# Reshaping a minibinder for 7,8-dihydroneopterin aldolase

A leucine set among glutamates and arginines marks this largely helical site on bacterial 7,8-dihydroneopterin aldolase, an enzyme of folate synthesis.

Target sequence: MKGTIGLRRLRIDCIVGIHPHEREAVQPLFVDVELDRDFGPAADSESVVDTVDYSEVAAVLSQLAQERRYQLIETFAEEGAALLLERFQGVRAVRMTIAKPQAVPEADAAFVRVERERAT

Starting minibinder, 86 residues: NNNYDVISEIFLIRLAKGNPERLKEIFKVYREAEENKASVKELAEKLKEKGLVTLEEVKEAIEEMKKDGIPEERHPFAKELYESLQ

Predicted starting complex, target first:
Amino acid sequence: MKGTIGLRRLRIDCIVGIHPHEREAVQPLFVDVELDRDFGPAADSESVVDTVDYSEVAAVLSQLAQERRYQLIETFAEEGAALLLERFQGVRAVRMTIAKPQAVPEADAAFVRVERERAT
Amino acid sequence: NNNYDVISEIFLIRLAKGNPERLKEIFKVYREAEENKASVKELAEKLKEKGLVTLEEVKEAIEEMKKDGIPEERHPFAKELYESLQ
């Protein structure tokens, strides 16, 4: 059985952006992330050890954004998706949307969406 | 700081330059080093021994991350890896 596990609207307060004021103070990003996998062993065993731990997904993405201090949300999305594939070997694909509410005052948020599949 | 953090992992992903077999082998060495609490020098020696990275590739990846806006002080792993391969 194939399935998707994910997070909706994960809030990360981080340094992000290219403007000088953005380099000096945190702002919120909101992340939607979906991880595609088969639910075989984890679903059958009901063991947390055999599944994707979405608390670990949240921690990885938060640490990445906070330590990398990205200039572009595109770069965060690309690197975050790649890292999740390496951390969670049972995952076939990652989809990420990064929303930056403060980027364009006239919009609720600017956003980027990426998808990354495991090669071969 | 932990030498086995998310920034070190992003750096290794860049070193593989999209080659899935190289990435798999680099991360195999990296995870074994992390489990054994190896130094970055020990990790560098293993990667070099297996022909998985070169000094020039590490130097190039450091410059690429600088162009992406990562301050040099935020990736001590990459600097130590470079020094260990010299």

All structures and binding outcomes here are computed predictions, with no experiment behind them. Each variant is made from the best design so far and compared with it. Replaced residues always belong to the binder.

## p.Val6Ile/p.Glu9Leu/p.Phe27Arg

In helix 1, Val6 touches target Gln63, Leu64 and Leu83, and Glu9 forms a salt bridge with target Arg87. In helix 2, Phe27 meets target Glu86. Does this variant retain, exceed or fall short of the starting design's binding?

Prediction: It falls short, with no reliable pose. Losing the salt bridge may contribute.

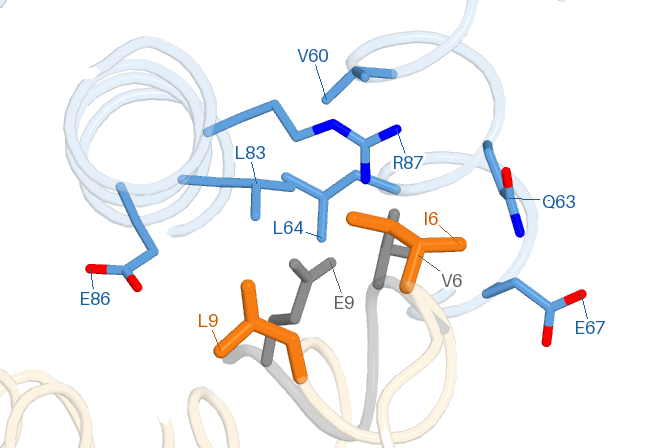
p.Val6Ile/p.Glu9Leu near target Gln63, Leu83 and Arg87, with old side chains gray, new ones orange and target residues blue. In every panel, a dashed line is a polar contact in that particular model; the text counts only contacts that most of the models share.

## p.Phe27Leu/p.Arg31Leu/p.Ile70Ala

Phe27 rests against target Glu86, which Arg31 grazes, and loop residue Ile70 meets target Arg68. Do these replacements improve complementarity?

Prediction: No, modelled binding worsens greatly. No dependable pose emerges, perhaps because the smaller side chains cover less surface.

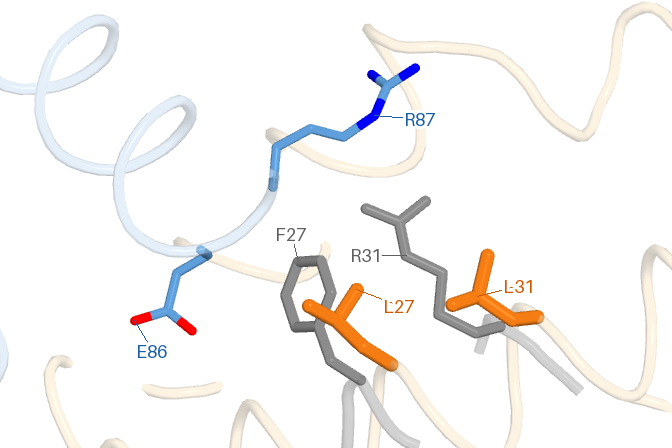
p.Phe27Leu/p.Arg31Leu beside target Glu86 and Arg87.

## p.Val6Thr/p.Ile10Lys/p.Arg74Lys

Val6 and Ile10 both contact target Leu64 and Leu83, while loop residue Arg74 lies against target Arg69. Is binding enhanced?

Prediction: No, it is sharply diminished, and the binder's placement is uncertain. Burying lysine's charge against leucines is a plausible cost.

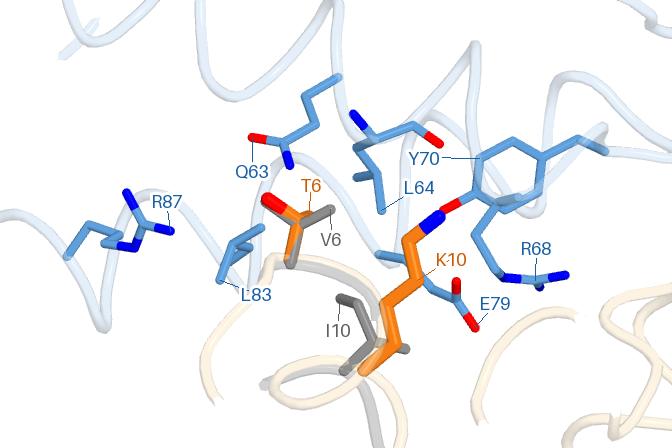
p.Val6Thr/p.Ile10Lys overlaid on the earlier pose, near target Leu64 and Leu83.

## p.Ile13Leu

Ile13, in helix 1, sits against target Ala82 and Leu83. Does leucine match, raise or lower binding?

Prediction: It lowers binding and gives no trustworthy pose. The two side chains are isomers, so shape probably matters here.

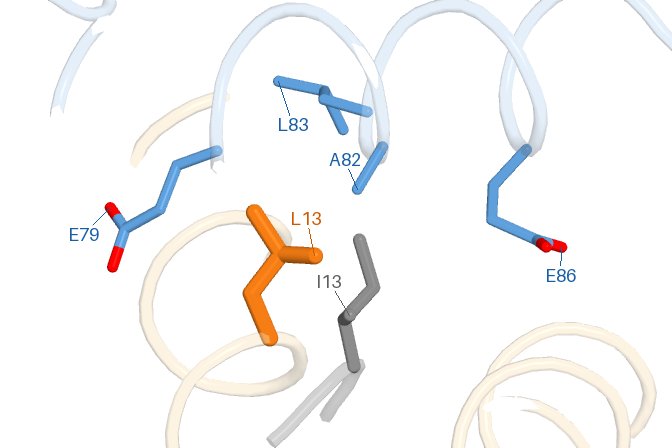
p.Ile13Leu beside target Ala82 and Leu83.

## p.Ile13Trp

Tryptophan replaces the same isoleucine, next to target Ala82 and Leu83. Does it improve the fit?

Prediction: No, computed binding is far worse, without a convincing pose. The double ring is probably too bulky.

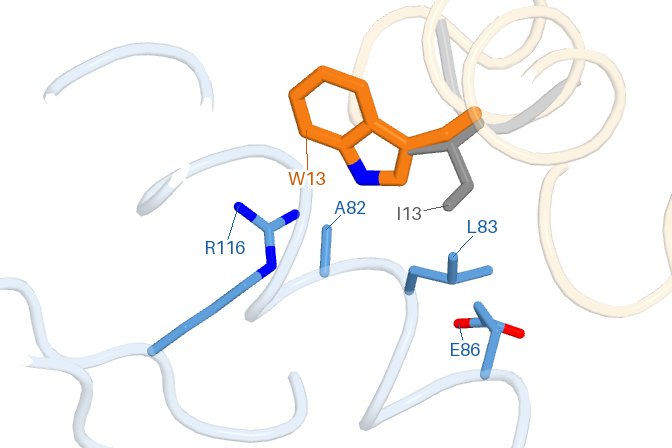
p.Ile13Trp overlaid on the earlier pose, near target Ala82 and Leu83.

## p.Ile13Val

Valine shortens Ile13, which touches target Ala82 and Leu83, by one carbon. Is binding enhanced?

Prediction: Yes, greatly, and the replacement is kept. The pose shifts, with Val13 meeting target Glu79 and Leu83. Binder Ile10 gains target Gln63, Glu67 and Arg68, while binder Val6 leaves the two leucines and binder Asp5 escapes the like charge of target Glu67. A smaller beta-branched side chain seems to let helix 1 settle better.

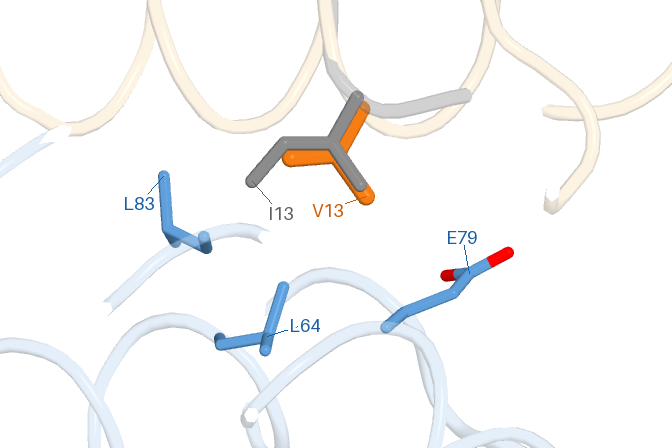
p.Ile13Val near target Leu64, Glu79 and Leu83, with the old binder overlaid on the new pose.

## p.Lys24Tyr

Lys24, in helix 2, leans on target Glu86. Does this variant retain, exceed or fall short of the binding of the best design so far?

Prediction: It roughly retains it and is not adopted. Tyr24 touches the same glutamate, suggesting that positive charge is dispensable here.

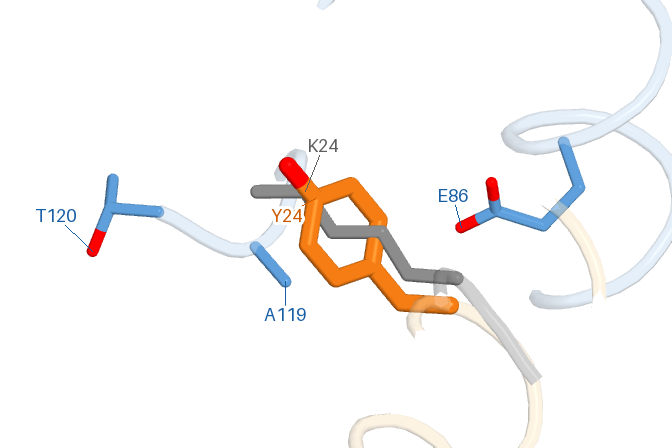
p.Lys24Tyr near target Glu86 and Ala119.

## p.Val6Ile/p.Ile7Ala/p.Pro20Arg

Val6 now touches target Gln63, and Ile7 target Glu67. Pro20, in helix 2, has no stable partner. Do these replacements improve complementarity?

Prediction: Yes, modelled binding improves, and all three carry forward. Ile6 spans target Ala59, Val60 and Gln63, while Ala7 only skims the surface. Arg20 lies along target Arg116, despite their like charges, and hydrogen-bonds to the backbone of target Glu117. Binder Glu64 gains a salt bridge to target Arg68, though binder Arg74 and His75 lose bonds to target Glu67. The wider reach may explain the gain, but no single replacement can be credited.

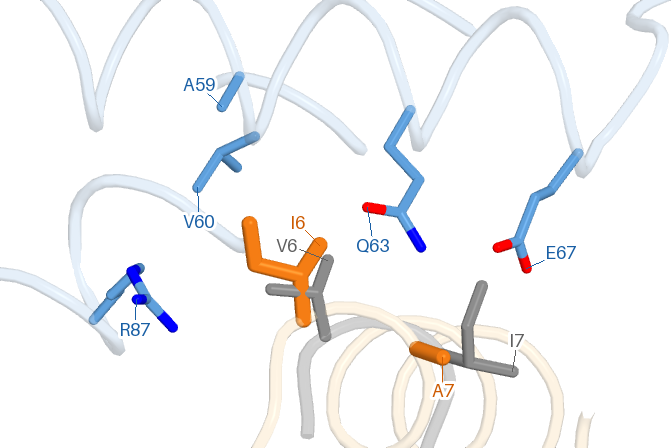
p.Val6Ile/p.Ile7Ala near target Ala59, Val60, Gln63 and Glu67.

## p.Ala7Ser/p.Ile10Lys/p.Arg31Gln

Ala7 grazes the target, Ile10 nestles among target Gln63, Leu64, Glu67 and Arg68, and Arg31 forms a salt bridge with target Glu86. Is binding enhanced?

Prediction: No, it is severely diminished, leaving the pose unresolved. Charging a hydrophobic contact and removing a salt bridge could both hurt.

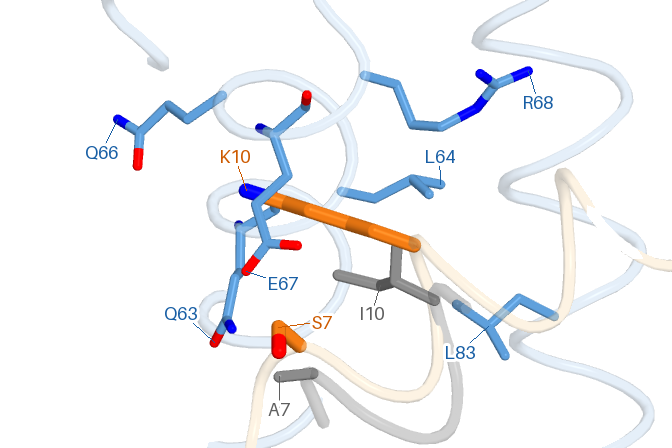
p.Ala7Ser/p.Ile10Lys overlaid on the earlier pose, near target Gln63, Leu64 and Glu67.

## p.Ile10Leu/p.Lys24Arg/p.Arg31Glu

Ile10 covers target Leu64, while Lys24 and Arg31 contact target Glu86. Does binding hold, rise or fall?

Prediction: It falls steeply, with no reliable placement. Repulsion between binder Glu31 and target Glu86 is one possible cause.

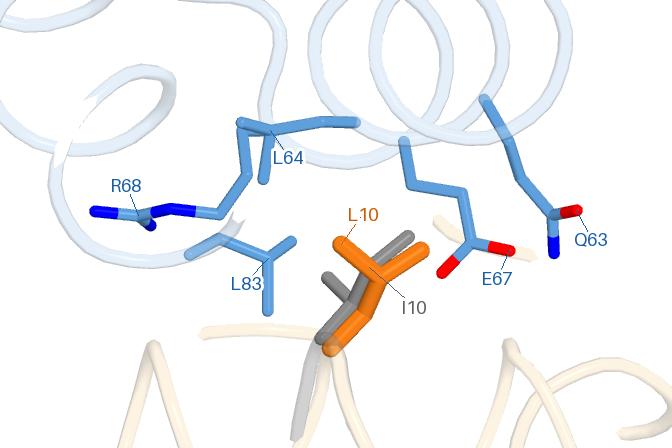
p.Ile10Leu overlaid on the earlier pose, near target Leu64 and Arg68.

## p.Lys24Arg/p.Ile70Val/p.Arg74Asp

Lys24 touches target Glu86, Ile70 now meets target Glu67, and Arg74 has no lasting contact. Does this combination improve the fit?

Prediction: Yes, computed binding improves, and all three are kept. Arg24 still touches target Glu86, while Val70 and Asp74 lack steady partners. These contacts do not explain the gain.

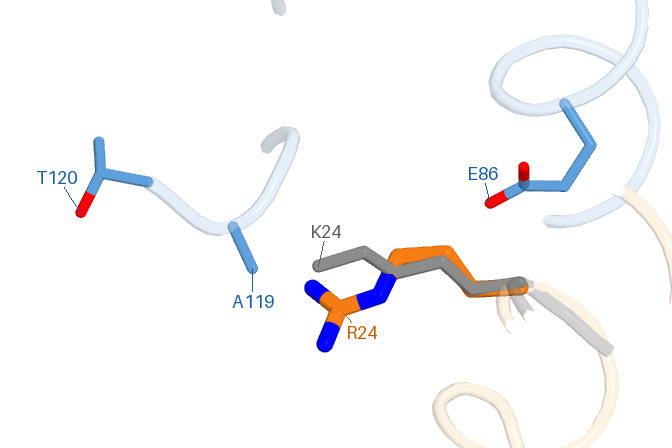
p.Lys24Arg near target Glu86 and Ala119.

## p.Ala7Asn/p.Val53Ile/p.Asp68Glu

Ala7 brushes target Gln63, and loop residue Val53 has no regular partner. Asp68, in helix 4, rests on target Arg69 and hydrogen-bonds to it through the binder backbone. Is binding enhanced?

Prediction: No, it is greatly diminished. Asn7 hydrogen-bonds to target Gln63, and Glu68 keeps the backbone bond but loses the packing. Binder Arg31 also loses its salt bridge to target Glu86. Such losses may outweigh the new polar contacts.

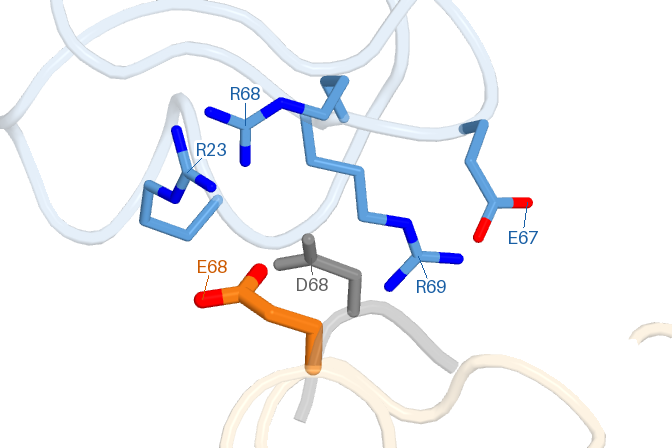
p.Asp68Glu near target Arg68 and Arg69.

## p.Glu9Tyr/p.Arg14Tyr/p.Asp68Leu

Glu9 pairs with target Arg87, Arg14 in helix 1 hydrogen-bonds to the backbone of target Glu67, and Asp68 holds target Arg69. Does this variant match, surpass or trail the best design so far?

Prediction: It trails far behind. Tyr9 touches target Leu83 and Arg87, Tyr14 hydrogen-bonds to target Glu67, and Leu68 meets target Arg69. These contacts apparently cannot replace the lost salt bridge and backbone bonds.

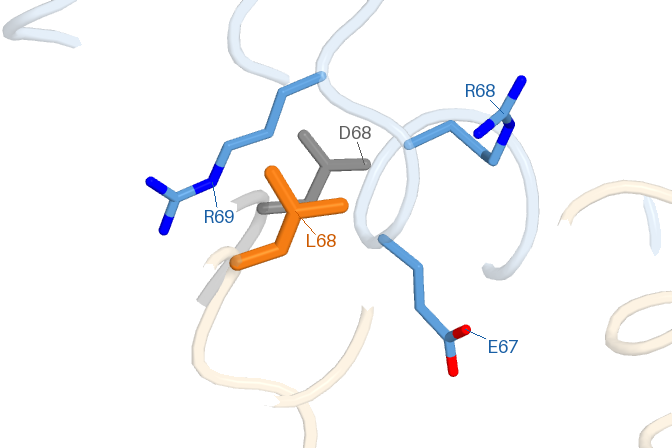
p.Asp68Leu near target Glu67, Arg68 and Arg69.

## p.Leu23Ala/p.Arg24Leu/p.Asp68Tyr

Leu23, in helix 2, covers target Ala82 and Glu86. Arg24 shares that glutamate, and Asp68 meets target Arg69. Do these replacements improve complementarity?

Prediction: No, modelled binding is far worse, and no clear pose results. Trimming Leu23 may leave a gap.

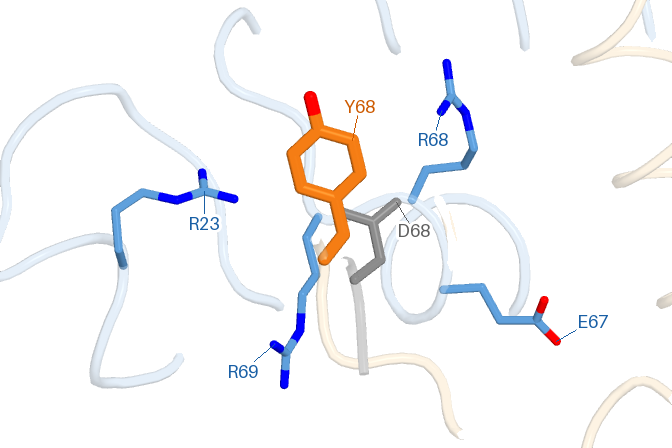
p.Asp68Tyr overlaid on the earlier pose, near target Arg69.

## p.Arg24Tyr/p.Phe27Leu/p.Arg31Glu

All three old residues contact target Glu86. Phe27 also reaches target Leu83, and Arg31 hydrogen-bonds to target Gln89. Is binding enhanced?

Prediction: No, it is strongly diminished, with no credible pose. The charge reversal and the lost phenyl ring are likely contributors, since tyrosine alone is tolerated at binder position 24.

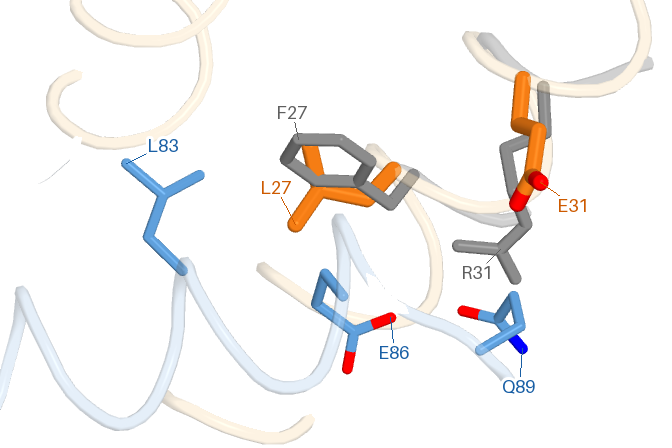
p.Phe27Leu/p.Arg31Glu overlaid on the earlier pose, near target Leu83, Glu86 and Gln89.

## p.Ile10Lys/p.Leu23Ala/p.Glu64Val

Ile10 covers target Leu64, Leu23 touches target Ala82, and Glu64 in helix 4 pairs with target Arg68. Is binding retained, increased or reduced?

Prediction: It is heavily reduced. The binder docks differently, with Lys10 forming a salt bridge to target Glu24, Ala23 touching target Ile18 and Val64 unpartnered. Losing hydrophobic anchors probably undermines the earlier pose.

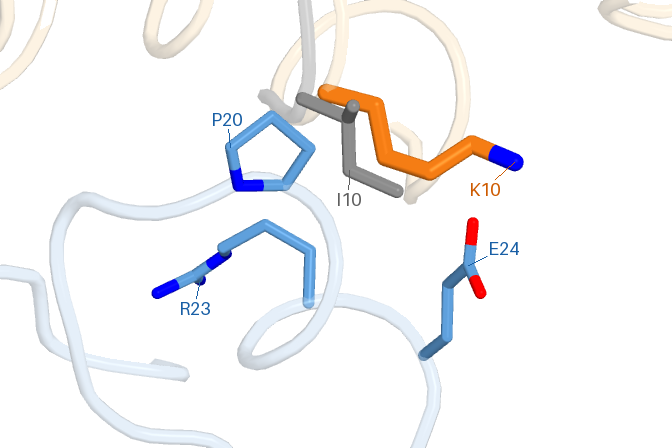
p.Ile10Lys near target Arg23 and Glu24, with the old binder overlaid on the new pose.

## p.Asp68Asn

Asp68, against target Arg69, becomes a neutral amide of similar size. Does this improve complementarity?

Prediction: No, computed binding worsens. Asn68 keeps the backbone hydrogen bond but loses the packing, suggesting that a short acidic side chain best suits this arginine.

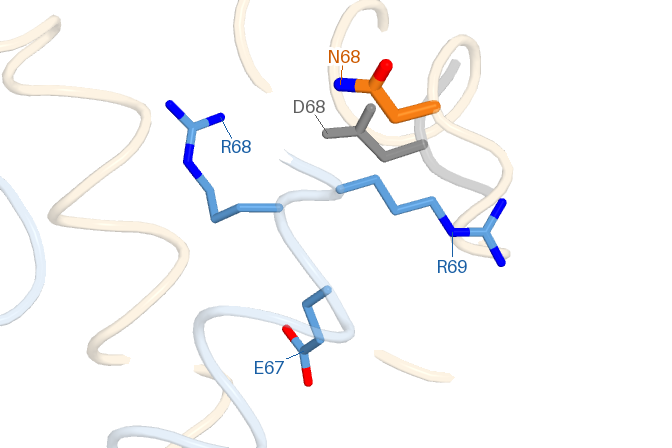
p.Asp68Asn near target Arg68 and Arg69.

## p.Ile6Phe/p.Glu9Ile/p.Val13Ile

Ile6 spans target Ala59, Val60 and Gln63, Glu9 pairs with target Arg87, and Val13 meets target Glu79 and Leu83. Is binding enhanced?

Prediction: No, it is greatly diminished. Phe6 reaches target Arg87, Ile9 touches target Leu83, and Ile13 keeps valine's partners. The salt bridge disappears, and binder Arg20 and Leu23 lose contacts, so extra bulk on helix 1 may lift helix 2 away.

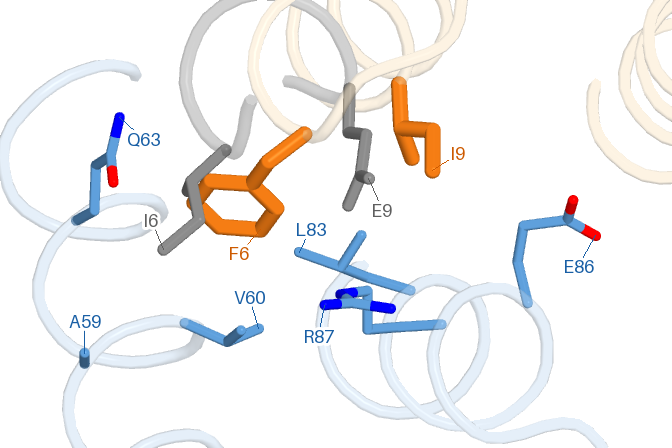
p.Ile6Phe/p.Glu9Ile near target Val60, Leu83 and Arg87.

## What this target wants from a binder

The best design overall carries p.Val6Ile/p.Ile7Ala/p.Ile13Val/p.Pro20Arg/p.Lys24Arg/p.Ile70Val/p.Arg74Asp. It is predicted to bind far better than the start, through a confidently modelled interface.

Final sequence: NNNYDIASEIFLVRLAKGNRERLREIFKVYREAEENKASVKELAEKLKEKGLVTLEEVKEAIEEMKKDGVPEEDHPFAKELYESLQ

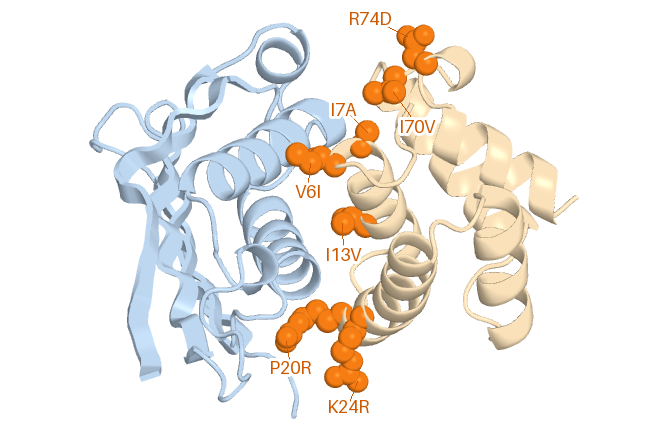
The final complex, with the target pale blue, the binder pale orange and side chains that differ from the start as orange spheres.

The predictions favor compact, branched hydrophobic residues on binder helix 1: Ile6 by target Val60, Ile10 by target Leu64 and Val13 by target Leu83. The evidence is cleanest at position 13, where valine outperforms every larger residue tried.

On helix 2, the favored design sets Leu23 and Phe27 against the target helix bearing Glu86, while position 24 accepts several long side chains. Charged binder residues surround this core: Glu9 pairs with target Arg87, Arg31 with target Glu86 and Glu64 with target Arg68, and Asp68 lies against target Arg69. Binder Arg14 and Arg20 bond to the target backbone. Of these charged contacts, only Asp68 is tested alone.

The predictions disfavor bulk at binder position 13 and asparagine at 68. Less certainly, because the replacements come in groups, they also argue against lysine at 10, smaller side chains at 23 and 27, and giving up the salt bridges at 9 and 31.